# Side chains at the interface of a MraZ minibinder

The target was the transcriptional regulator MraZ from Myxococcia: MFRGRHEHTIDVKGRLSIPRVFRGELVGGGENPPMLVNQKDHLALFPAEEWAKEEQVLLEMSRMDPDAQRLRRFYATGSTPCPIDTQGRILVPAFLRDHAGLEKNVVVAGVLERVEIWSPSRFEESHGATVCGLEDIQRSVDTRQSADRGRRT

The starting design was a minibinder of 71 residues: MSPEERERLVSRADLLLMFAAGNGDFAIAYLDEGGEENYAEAEQMMDAAEDFLRRALAVLEEIERLERESS

A model of the two together, with the target as the first chain:
Amino acid sequence: MFRGRHEHTIDVKGRLSIPRVFRGELVGGGENPPMLVNQKDHLALFPAEEWAKEEQVLLEMSRMDPDAQRLRRFYATGSTPCPIDTQGRILVPAFLRDHAGLEKNVVVAGVLERVEIWSPSRFEESHGATVCGLEDIQRSVDTRQSADRGRRT
Amino acid sequence: MSPEERERLVSRADLLLMFAAGNGDFAIAYLDEGGEENYAEAEQMMDAAEDFLRRALAVLEEIERLERESS
Repeated sequence: MFRGRHEHTIDVKGRLSIPRVFRGELVGGGENPPMLVNQKDHLALFPAEEWAKEEQVLLEMSRMDPDAQRLRRFYATGSTPCPIDTQGRILVPAFLRDHAGLEKNVVVAGVLERVEIWSPSRFEESHGATVCGLEDIQRSVDTRQSADRGRRT
Repeated sequence: MSPEERERLVSRADLLLMFAAGNGDFAIAYLDEGGEENYAEAEQMMDAAEDFLRRALAVLEEIERLERESS
């Protein structure tokens, strides 16, 4: 599991040093590299095994549903295998940097099963919105968890 | 095989081809910038595109195999 937030920098070529505490779990024991994936306002970096689960969700969406196809295209055109080099860095392509609004300074945050990469201003804005709506967010999650674990027939 | 299973497999291949095309686009962006360092990065993205394409071809081969077995 990934926990904590770290302030790091991206160099002019798009190289971003990954916090040392995250590197082992991102690489994992398999041969496949982590996956760097577009999100609405940020980027996500998944270990290969966690990405396989997310990819499966996309694979099960029907291409006959226009909204599902738009979502599939969004993720498919914004995802790339992202090996961590011998200096502990990843390459963040310019298209993905532009999408997430990444400049020199970034926030690298552990979010349990994945790592997230944010511009500092977008991270603060997102964190503020979550704090303001926390009770509603918790109620929504509790409702889904109760339905999922409920004993109803 | 059922039409529903065939459609599911075709839909998987479609998605894998989208991944391949997206990574091909990343490679083109690096080639447009030029320089030896950008050519290495373009090659990384082309390798990713190739891997997605191989996975899509494997799905097409599986469709062919399953159709042979159901005839």

The site spanned helices, strands and loops of MraZ. Binder helix 1 ran from the target loop around Arg63, past a helical surface bearing Trp51, Leu59 and Arg72, to the region of Phe95 and Leu96. Binder helix 2 faced the target's Glu55, Thr80, Pro81, Pro83 and Leu91.

All structures and binding effects here were predicted by computation, and none was measured in an experiment. Each round made one replacement in the best design so far and was judged against that design.

## Round 1: F52Y

Phe52, on binder helix 2, only grazed the target's Glu55. Replacing it with tyrosine was predicted to be beneficial, and F52Y was carried forward.

Tyr52 formed a hydrogen bond to Glu55, and binder Phe19 also came to rest against that glutamate. Giving the carboxylate a hydroxyl partner probably outweighed the hydrogen bonds lost elsewhere, from binder Ser11 to target Met61 and Arg72 and from binder Asn23 to the backbone of target Ser79.

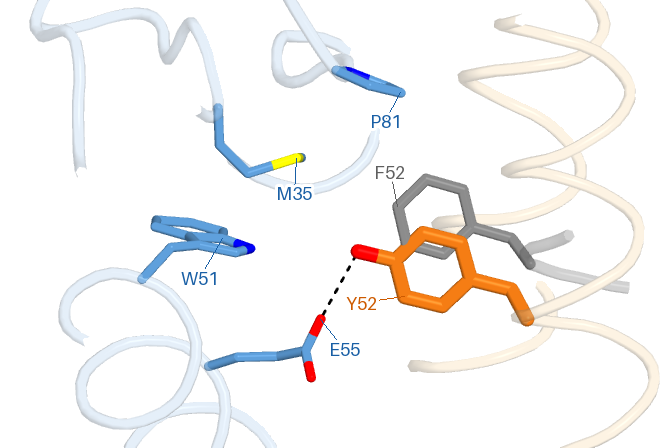
F52Y, with the old side chain in gray, the new one in orange, and target residues Met35, Trp51, Glu55 and Pro81 in blue. Here and below, any dashes link polar atoms that lie close in one sampled model; some don't hold up in repeat predictions, and the text doesn't count them.

## Round 2: E41L

Glu41 on binder helix 2 lay against the target's Leu91. Leucine in its place was predicted to be neutral, so the glutamate stayed.

Leu41 touched both Pro83 and Leu91 of the target, and binder Met45 picked up target Pro81. A nonpolar side chain suited these neighbours chemically, but the added contact brought no clear advantage.

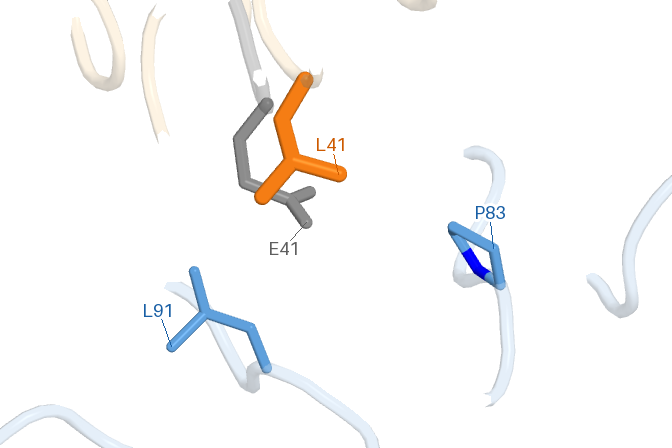
E41L beside the target's Pro83 and Leu91.

## Round 3: M45S

Met45, also on binder helix 2, made only glancing contact with the target's Thr80 and Pro93. With serine there, the design was far superior by the score and became the best design so far.

Ser45 made a hydrogen bond to Thr80. On helix 1, Ser11 regained its bonds to target Met61 and Arg72, and Phe26 added contact with target Ser79. The small hydroxyl side chain likely did two jobs, partnering the threonine and leaving room for the binder to settle against the target.

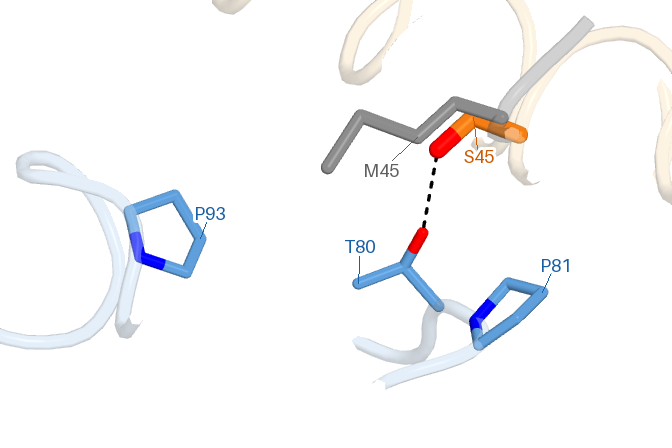
M45S with target residues Thr80, Pro81 and Pro93.

## Round 4: Y52W

Binder Tyr52 rested against the target's Glu55 and hydrogen-bonded to it. Tryptophan here gave a much poorer predicted binder, and tyrosine was kept.

The variant could not be placed reliably on MraZ, so its contacts were unknown. An indole is bulkier than a phenol and holds its hydrogen-bond donor in a different place, which may have made it a poor fit beside Glu55.

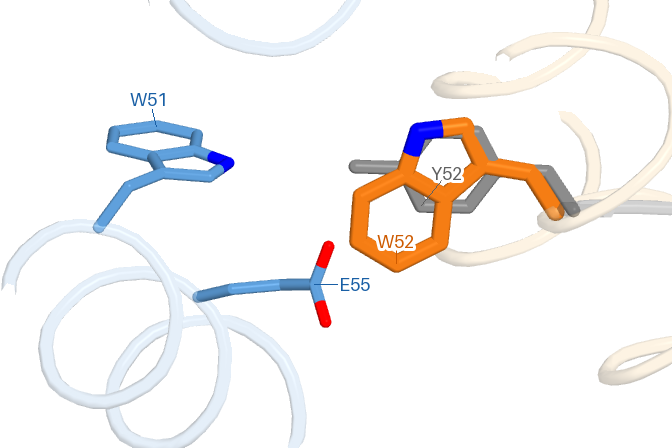
Y52W laid onto the earlier design's pose, near target Trp51 and Glu55.

## Round 5: M18Q

Met18 on binder helix 1 lay along the target's Arg72 and Arg73. The predicted effect of changing it to glutamine was strongly negative, and the replacement was dropped.

No trustworthy model of the complex emerged. Arginine has a nonpolar stem beneath its charged tip, and methionine plausibly covered those stems better than a polar amide of similar length could.

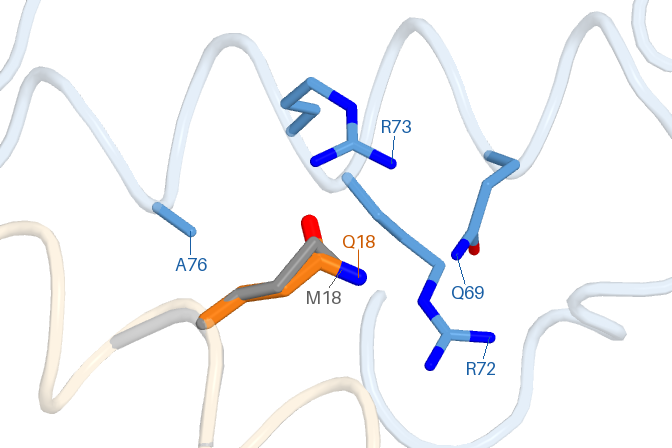
M18Q overlaid on the earlier design's pose, with target Gln69, Arg72, Arg73 and Ala76.

## Round 6: R12S

Arg12 on binder helix 1 touched the target's Leu59 and formed a salt bridge with its Glu60. Shortening it to serine left the design about level by the score, and arginine remained.

Ser12 had no salt bridge and merely brushed target Leu59 and Arg72. The ion pair apparently contributed little, as often happens when water competes well for both charges.

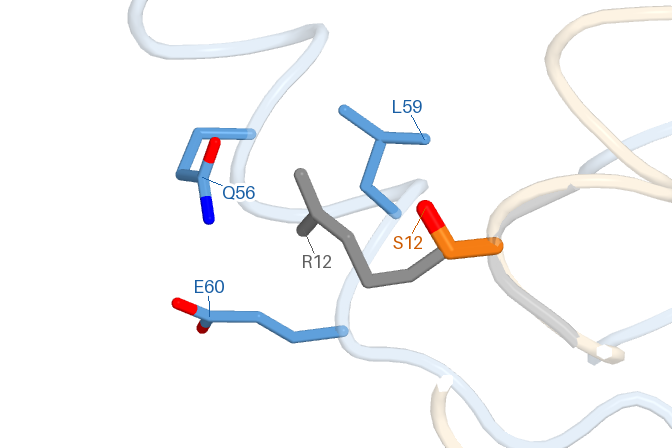
R12S next to the target's Gln56, Leu59 and Glu60.

## Round 7: F19D

The ring of Phe19, on binder helix 1, sat against target Trp51, Glu55 and Ala76. Aspartate was predicted to be highly deleterious and was not adopted.

The binding arrangement became too uncertain to read contacts from. The likely trouble was twofold: the replacement removed a broad nonpolar surface from Trp51 and Ala76, and it would have set a negative charge near Glu55.

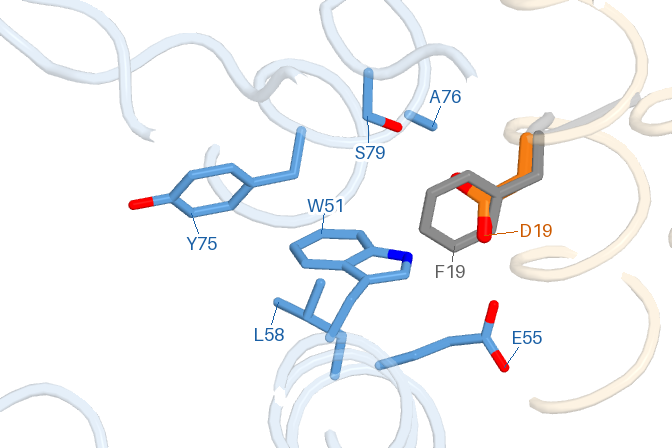
F19D laid onto the earlier design's pose, among target Trp51, Glu55, Leu58, Tyr75 and Ala76.

## Round 8: F26N

Phe26 on binder helix 1 nestled among the target's Gly78, Ser79, Thr80, Pro93, Phe95 and Leu96. The asparagine variant was far inferior by the score, so phenylalanine stayed.

Asn26 hydrogen-bonded to the Ser79 backbone but retained packing only with Phe95. Binder Tyr30 gained a bond to Thr80, while Ser11 lost its bonds to target Met61 and Arg72 and Phe19 left target Glu55. The new polar contacts seemingly could not make up for a ring that filled the patch.

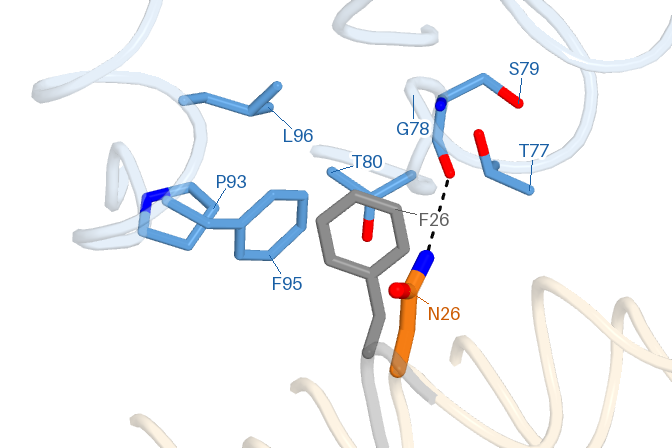
F26N amid target Gly78, Ser79, Thr80, Pro93, Phe95 and Leu96.

## Round 9: M18R

This round put arginine in place of binder Met18, which leaned on the target's Arg72 and Arg73. The predicted effect was negative, and methionine was retained.

Arg18 brought its positive charge close to Arg73. Binder Asp14 traded a hydrogen bond with target Gln69 for a salt bridge with target Arg63, and binder Phe19 lost contact with target Glu55. Repulsion may have contributed, but uncharged glutamine had also fared badly, so the shared problem was more likely the loss of methionine's nonpolar packing.

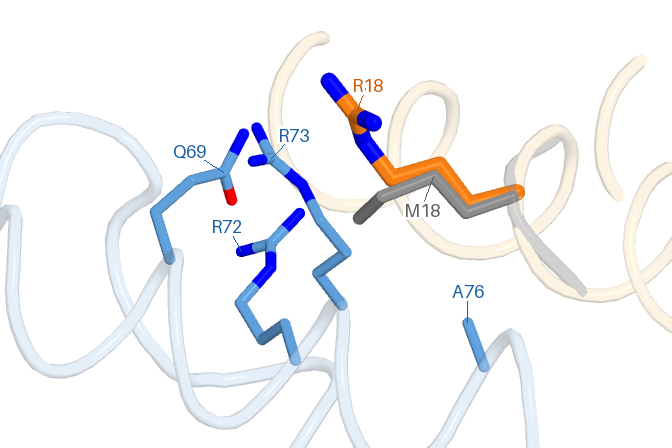
M18R facing the target's Gln69, Arg72, Arg73 and Ala76.

## Round 10: Y52R

Binder Tyr52, with its packing and hydrogen bond to the target's Glu55, was changed to arginine. The result was a far poorer predicted binder and was set aside.

Arg52 did form a salt bridge with Glu55, although binder Asn23 lost its hydrogen bond to target Thr80. Opposite charge alone was evidently not enough. Taken with phenylalanine and tryptophan, this suggested that the position favored tyrosine's particular pairing of ring size and hydroxyl.

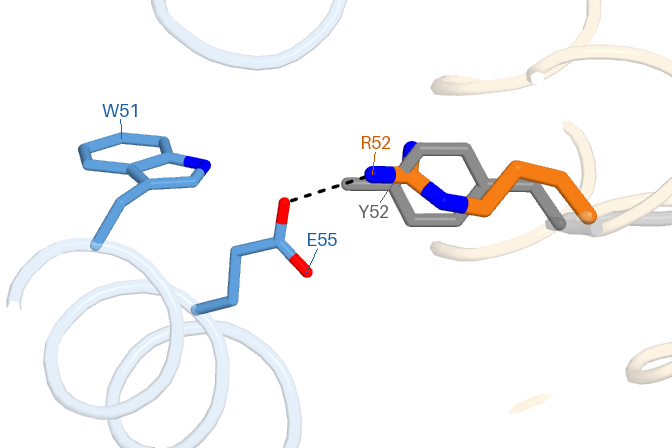
Y52R alongside target Trp51 and Glu55.

## Round 11: E41M

In the best design so far, binder Glu41 touched both Pro83 and Leu91 of the target. Methionine had a positive predicted effect, and E41M joined F52Y and M45S.

Met41 touched the same two residues, so the contacts alone did not explain the gain. Nor did removal of the charge, since leucine had been neutral, though in an earlier design. Perhaps the flexible, unbranched methionine fitted this nonpolar surface more closely.

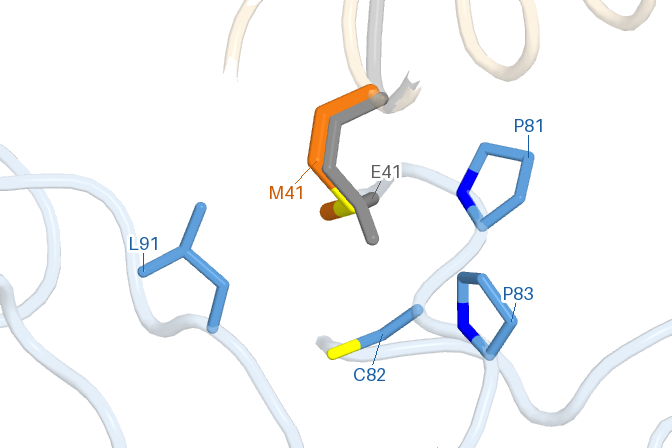
E41M with the target's Pro81, Cys82, Pro83 and Leu91.

## Round 12: R55H

Arg55 on binder helix 2 formed a salt bridge with the target's Glu55. Histidine made the design inferior by the score, and arginine was kept.

His55 found no lasting partner on MraZ. Binder Gln44 gained contact with target Pro81, but Asn23 lost its bond to target Thr80 and Met41 came away from target Leu91. Shorter and mostly uncharged, histidine probably could not stand in for an ion pair that mattered more than the one at binder position 12.

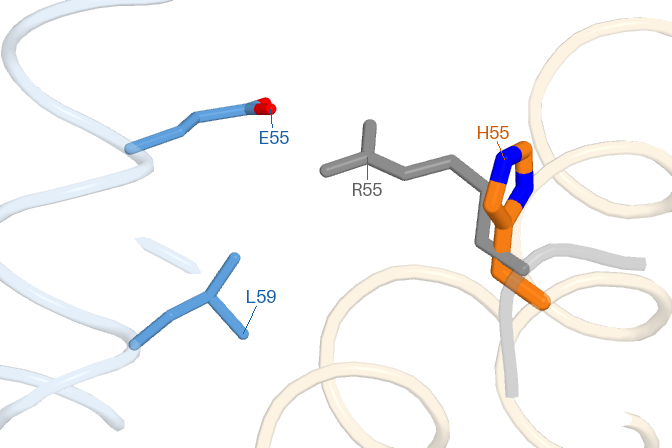
R55H near target Glu55 and Leu59.

## Round 13: S11V

Ser11 on binder helix 1 hydrogen-bonded to the backbone of target Met61 and Arg63, lay against Arg63, and bonded to target Arg72 through both side chain and backbone. A valine here was predicted to be strongly deleterious and went no further.

Val11 kept only the packing with Arg63. Binder Glu7 lost its salt bridge to Arg63 and its contact with target Met64, and binder Arg12 lost its bridge to target Glu60. The small hydroxyl appeared to anchor this end of the helix to the target loop, which a branched hydrocarbon could not do.

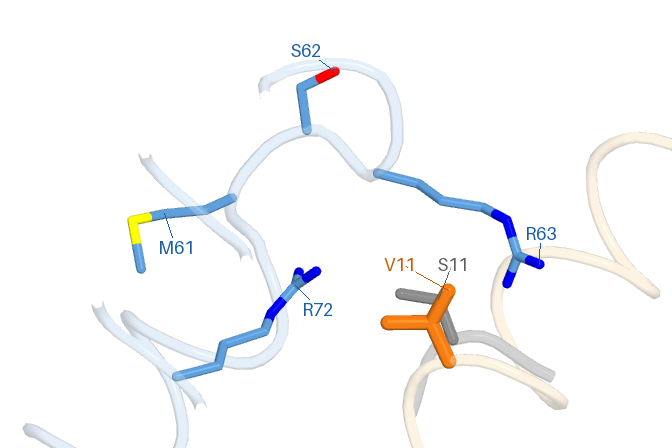
S11V beside the target's Met61, Ser62, Arg63 and Arg72.

## Round 14: S45M

Binder Ser45, hydrogen-bonded to the target's Thr80, was returned to the methionine of the starting design. The predicted effect was large and negative, so serine stayed.

Met45 touched Thr80 without bonding to it. Binder Tyr30 gained contact with target Leu91, while Phe26 lost target Ser79. This mirrored round 3 and supported the inference that a small polar residue belonged opposite Thr80.

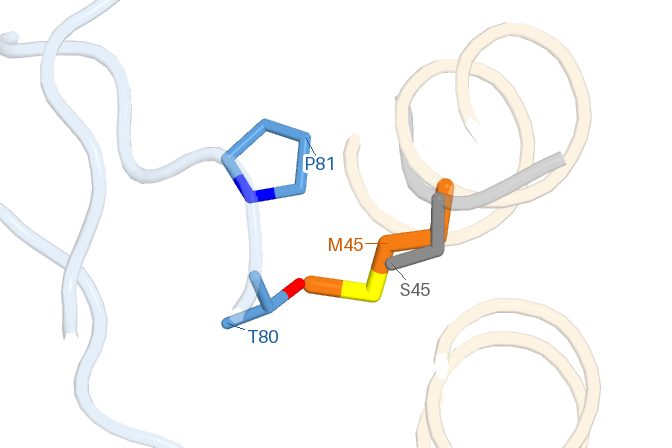
S45M opposite target Thr80 and Pro81.

## Round 15: N38M

Asn38 on binder helix 2 was only just in touch with the target's Leu91. Methionine gave neither a better nor a poorer predicted binder and was not carried forward.

Met38 settled against Leu91, and binder Ala29 reached target Phe95. As in round 2, extra nonpolar contact near Leu91 did not by itself improve the prediction.

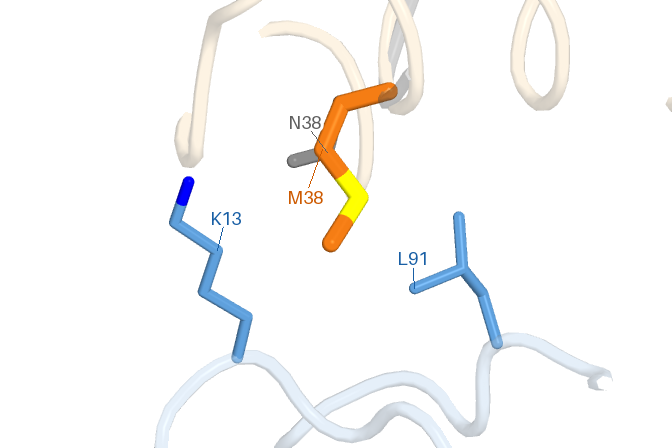
N38M with target Lys13 and Leu91.

## Round 16: A29P

Ala29 on binder helix 1 had no consistent contact with MraZ. Proline was predicted to be deleterious, and alanine remained.

Pro29 also lacked a steady partner, yet binder Phe19 lost contact with target Glu55 and Asn23 lost its bond to target Thr80. Proline cannot donate a helical backbone hydrogen bond, so it may have distorted the helix that presented those residues.

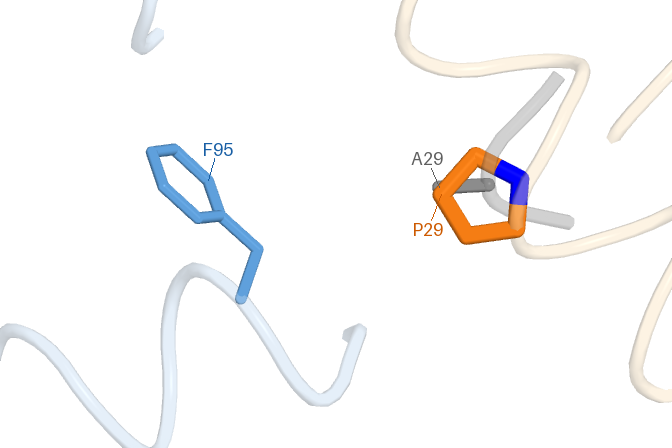
A29P near the target's Phe95.

## Round 17: F26D

Aspartate replaced binder Phe26, whose ring contacted target Gly78 through Thr80 as well as Pro93, Phe95 and Leu96. By the score this variant was greatly inferior, and it was discarded.

Asp26 touched only Phe95. Binder Tyr30 gained a hydrogen bond to target Thr80, but binder Asn23 and Ser45 both lost theirs. Because neutral asparagine had also been very costly, the missing ring was a likelier cause than the charge alone.

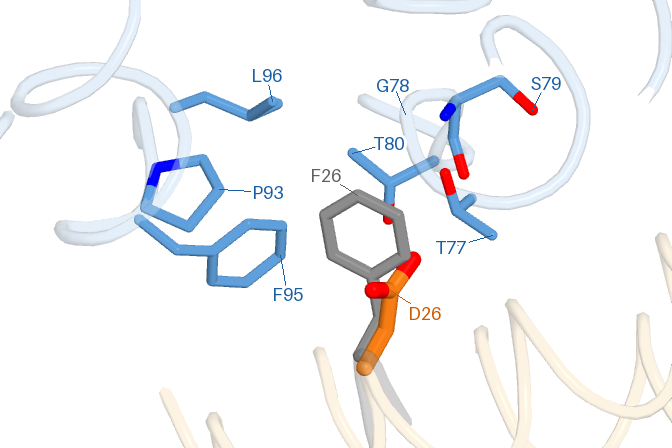
F26D surrounded by target Gly78, Ser79, Thr80, Pro93, Phe95 and Leu96.

## Round 18: R12K

Binder Arg12, which lay on the target's Leu59 and paired with its Glu60, was exchanged for lysine. The replacement was predicted to be neutral, leaving the best design so far unchanged.

Lys12 preserved both interactions, as might be expected of another long, positive side chain. Since serine had done about as well without the salt bridge, the position seemed simply tolerant.

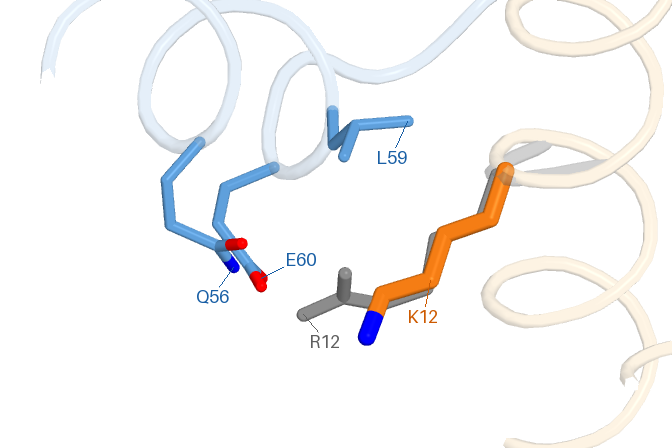
R12K with the target's Gln56, Leu59 and Glu60.

## The resulting design

The overall best design combined F52Y, M45S and E41M: MSPEERERLVSRADLLLMFAAGNGDFAIAYLDEGGEENYAMAEQSMDAAEDYLRRALAVLEEIERLERESS

It was a far better predicted binder than the starting design, and its interface was modelled with confidence. All three replacements lay on helix 2.

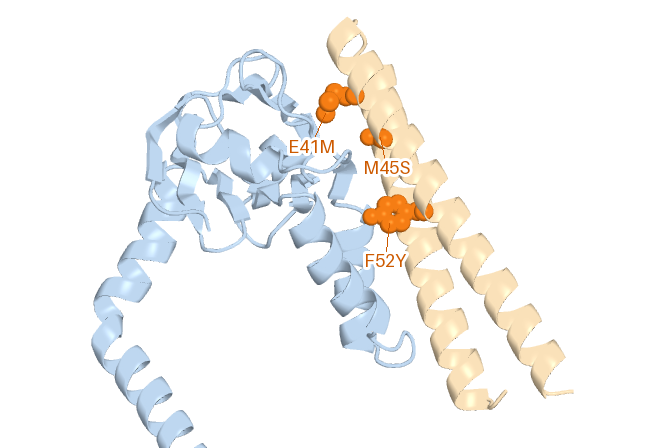
The whole final complex, with the target in pale blue, the binder in pale orange, and the side chains that differ from the start as orange spheres.

## What MraZ wants from a binder

On binder helix 1, the predictions favored one small polar anchor and three nonpolar side chains. Ser11 supplied a hydroxyl for the target's Met61 to Arg63 loop and Arg72, and Met18 covered target Arg72 and Arg73. Aromatic rings were preferred at Phe19, against target Trp51 and Ala76, and at Phe26, in the patch between target Gly78 and Leu96.

On helix 2, they favored a small hydrogen-bonding residue, Ser45, opposite target Thr80, and a flexible nonpolar one, Met41, over target Pro83 and Leu91. The target's Glu55 was best served by two binder partners, the hydroxyl of Tyr52 and the charge of Arg55. Binder positions 12 and 38 tolerated the replacements tried.

The predictions argued against polar or charged residues at binder positions 18, 19 and 26, and against larger nonpolar ones in place of Ser11 or Ser45. They also disfavored tryptophan or arginine at 52, histidine at 55 and proline at 29. A new hydrogen bond or salt bridge did not rescue predicted binding when it came at the cost of a well-placed aromatic ring.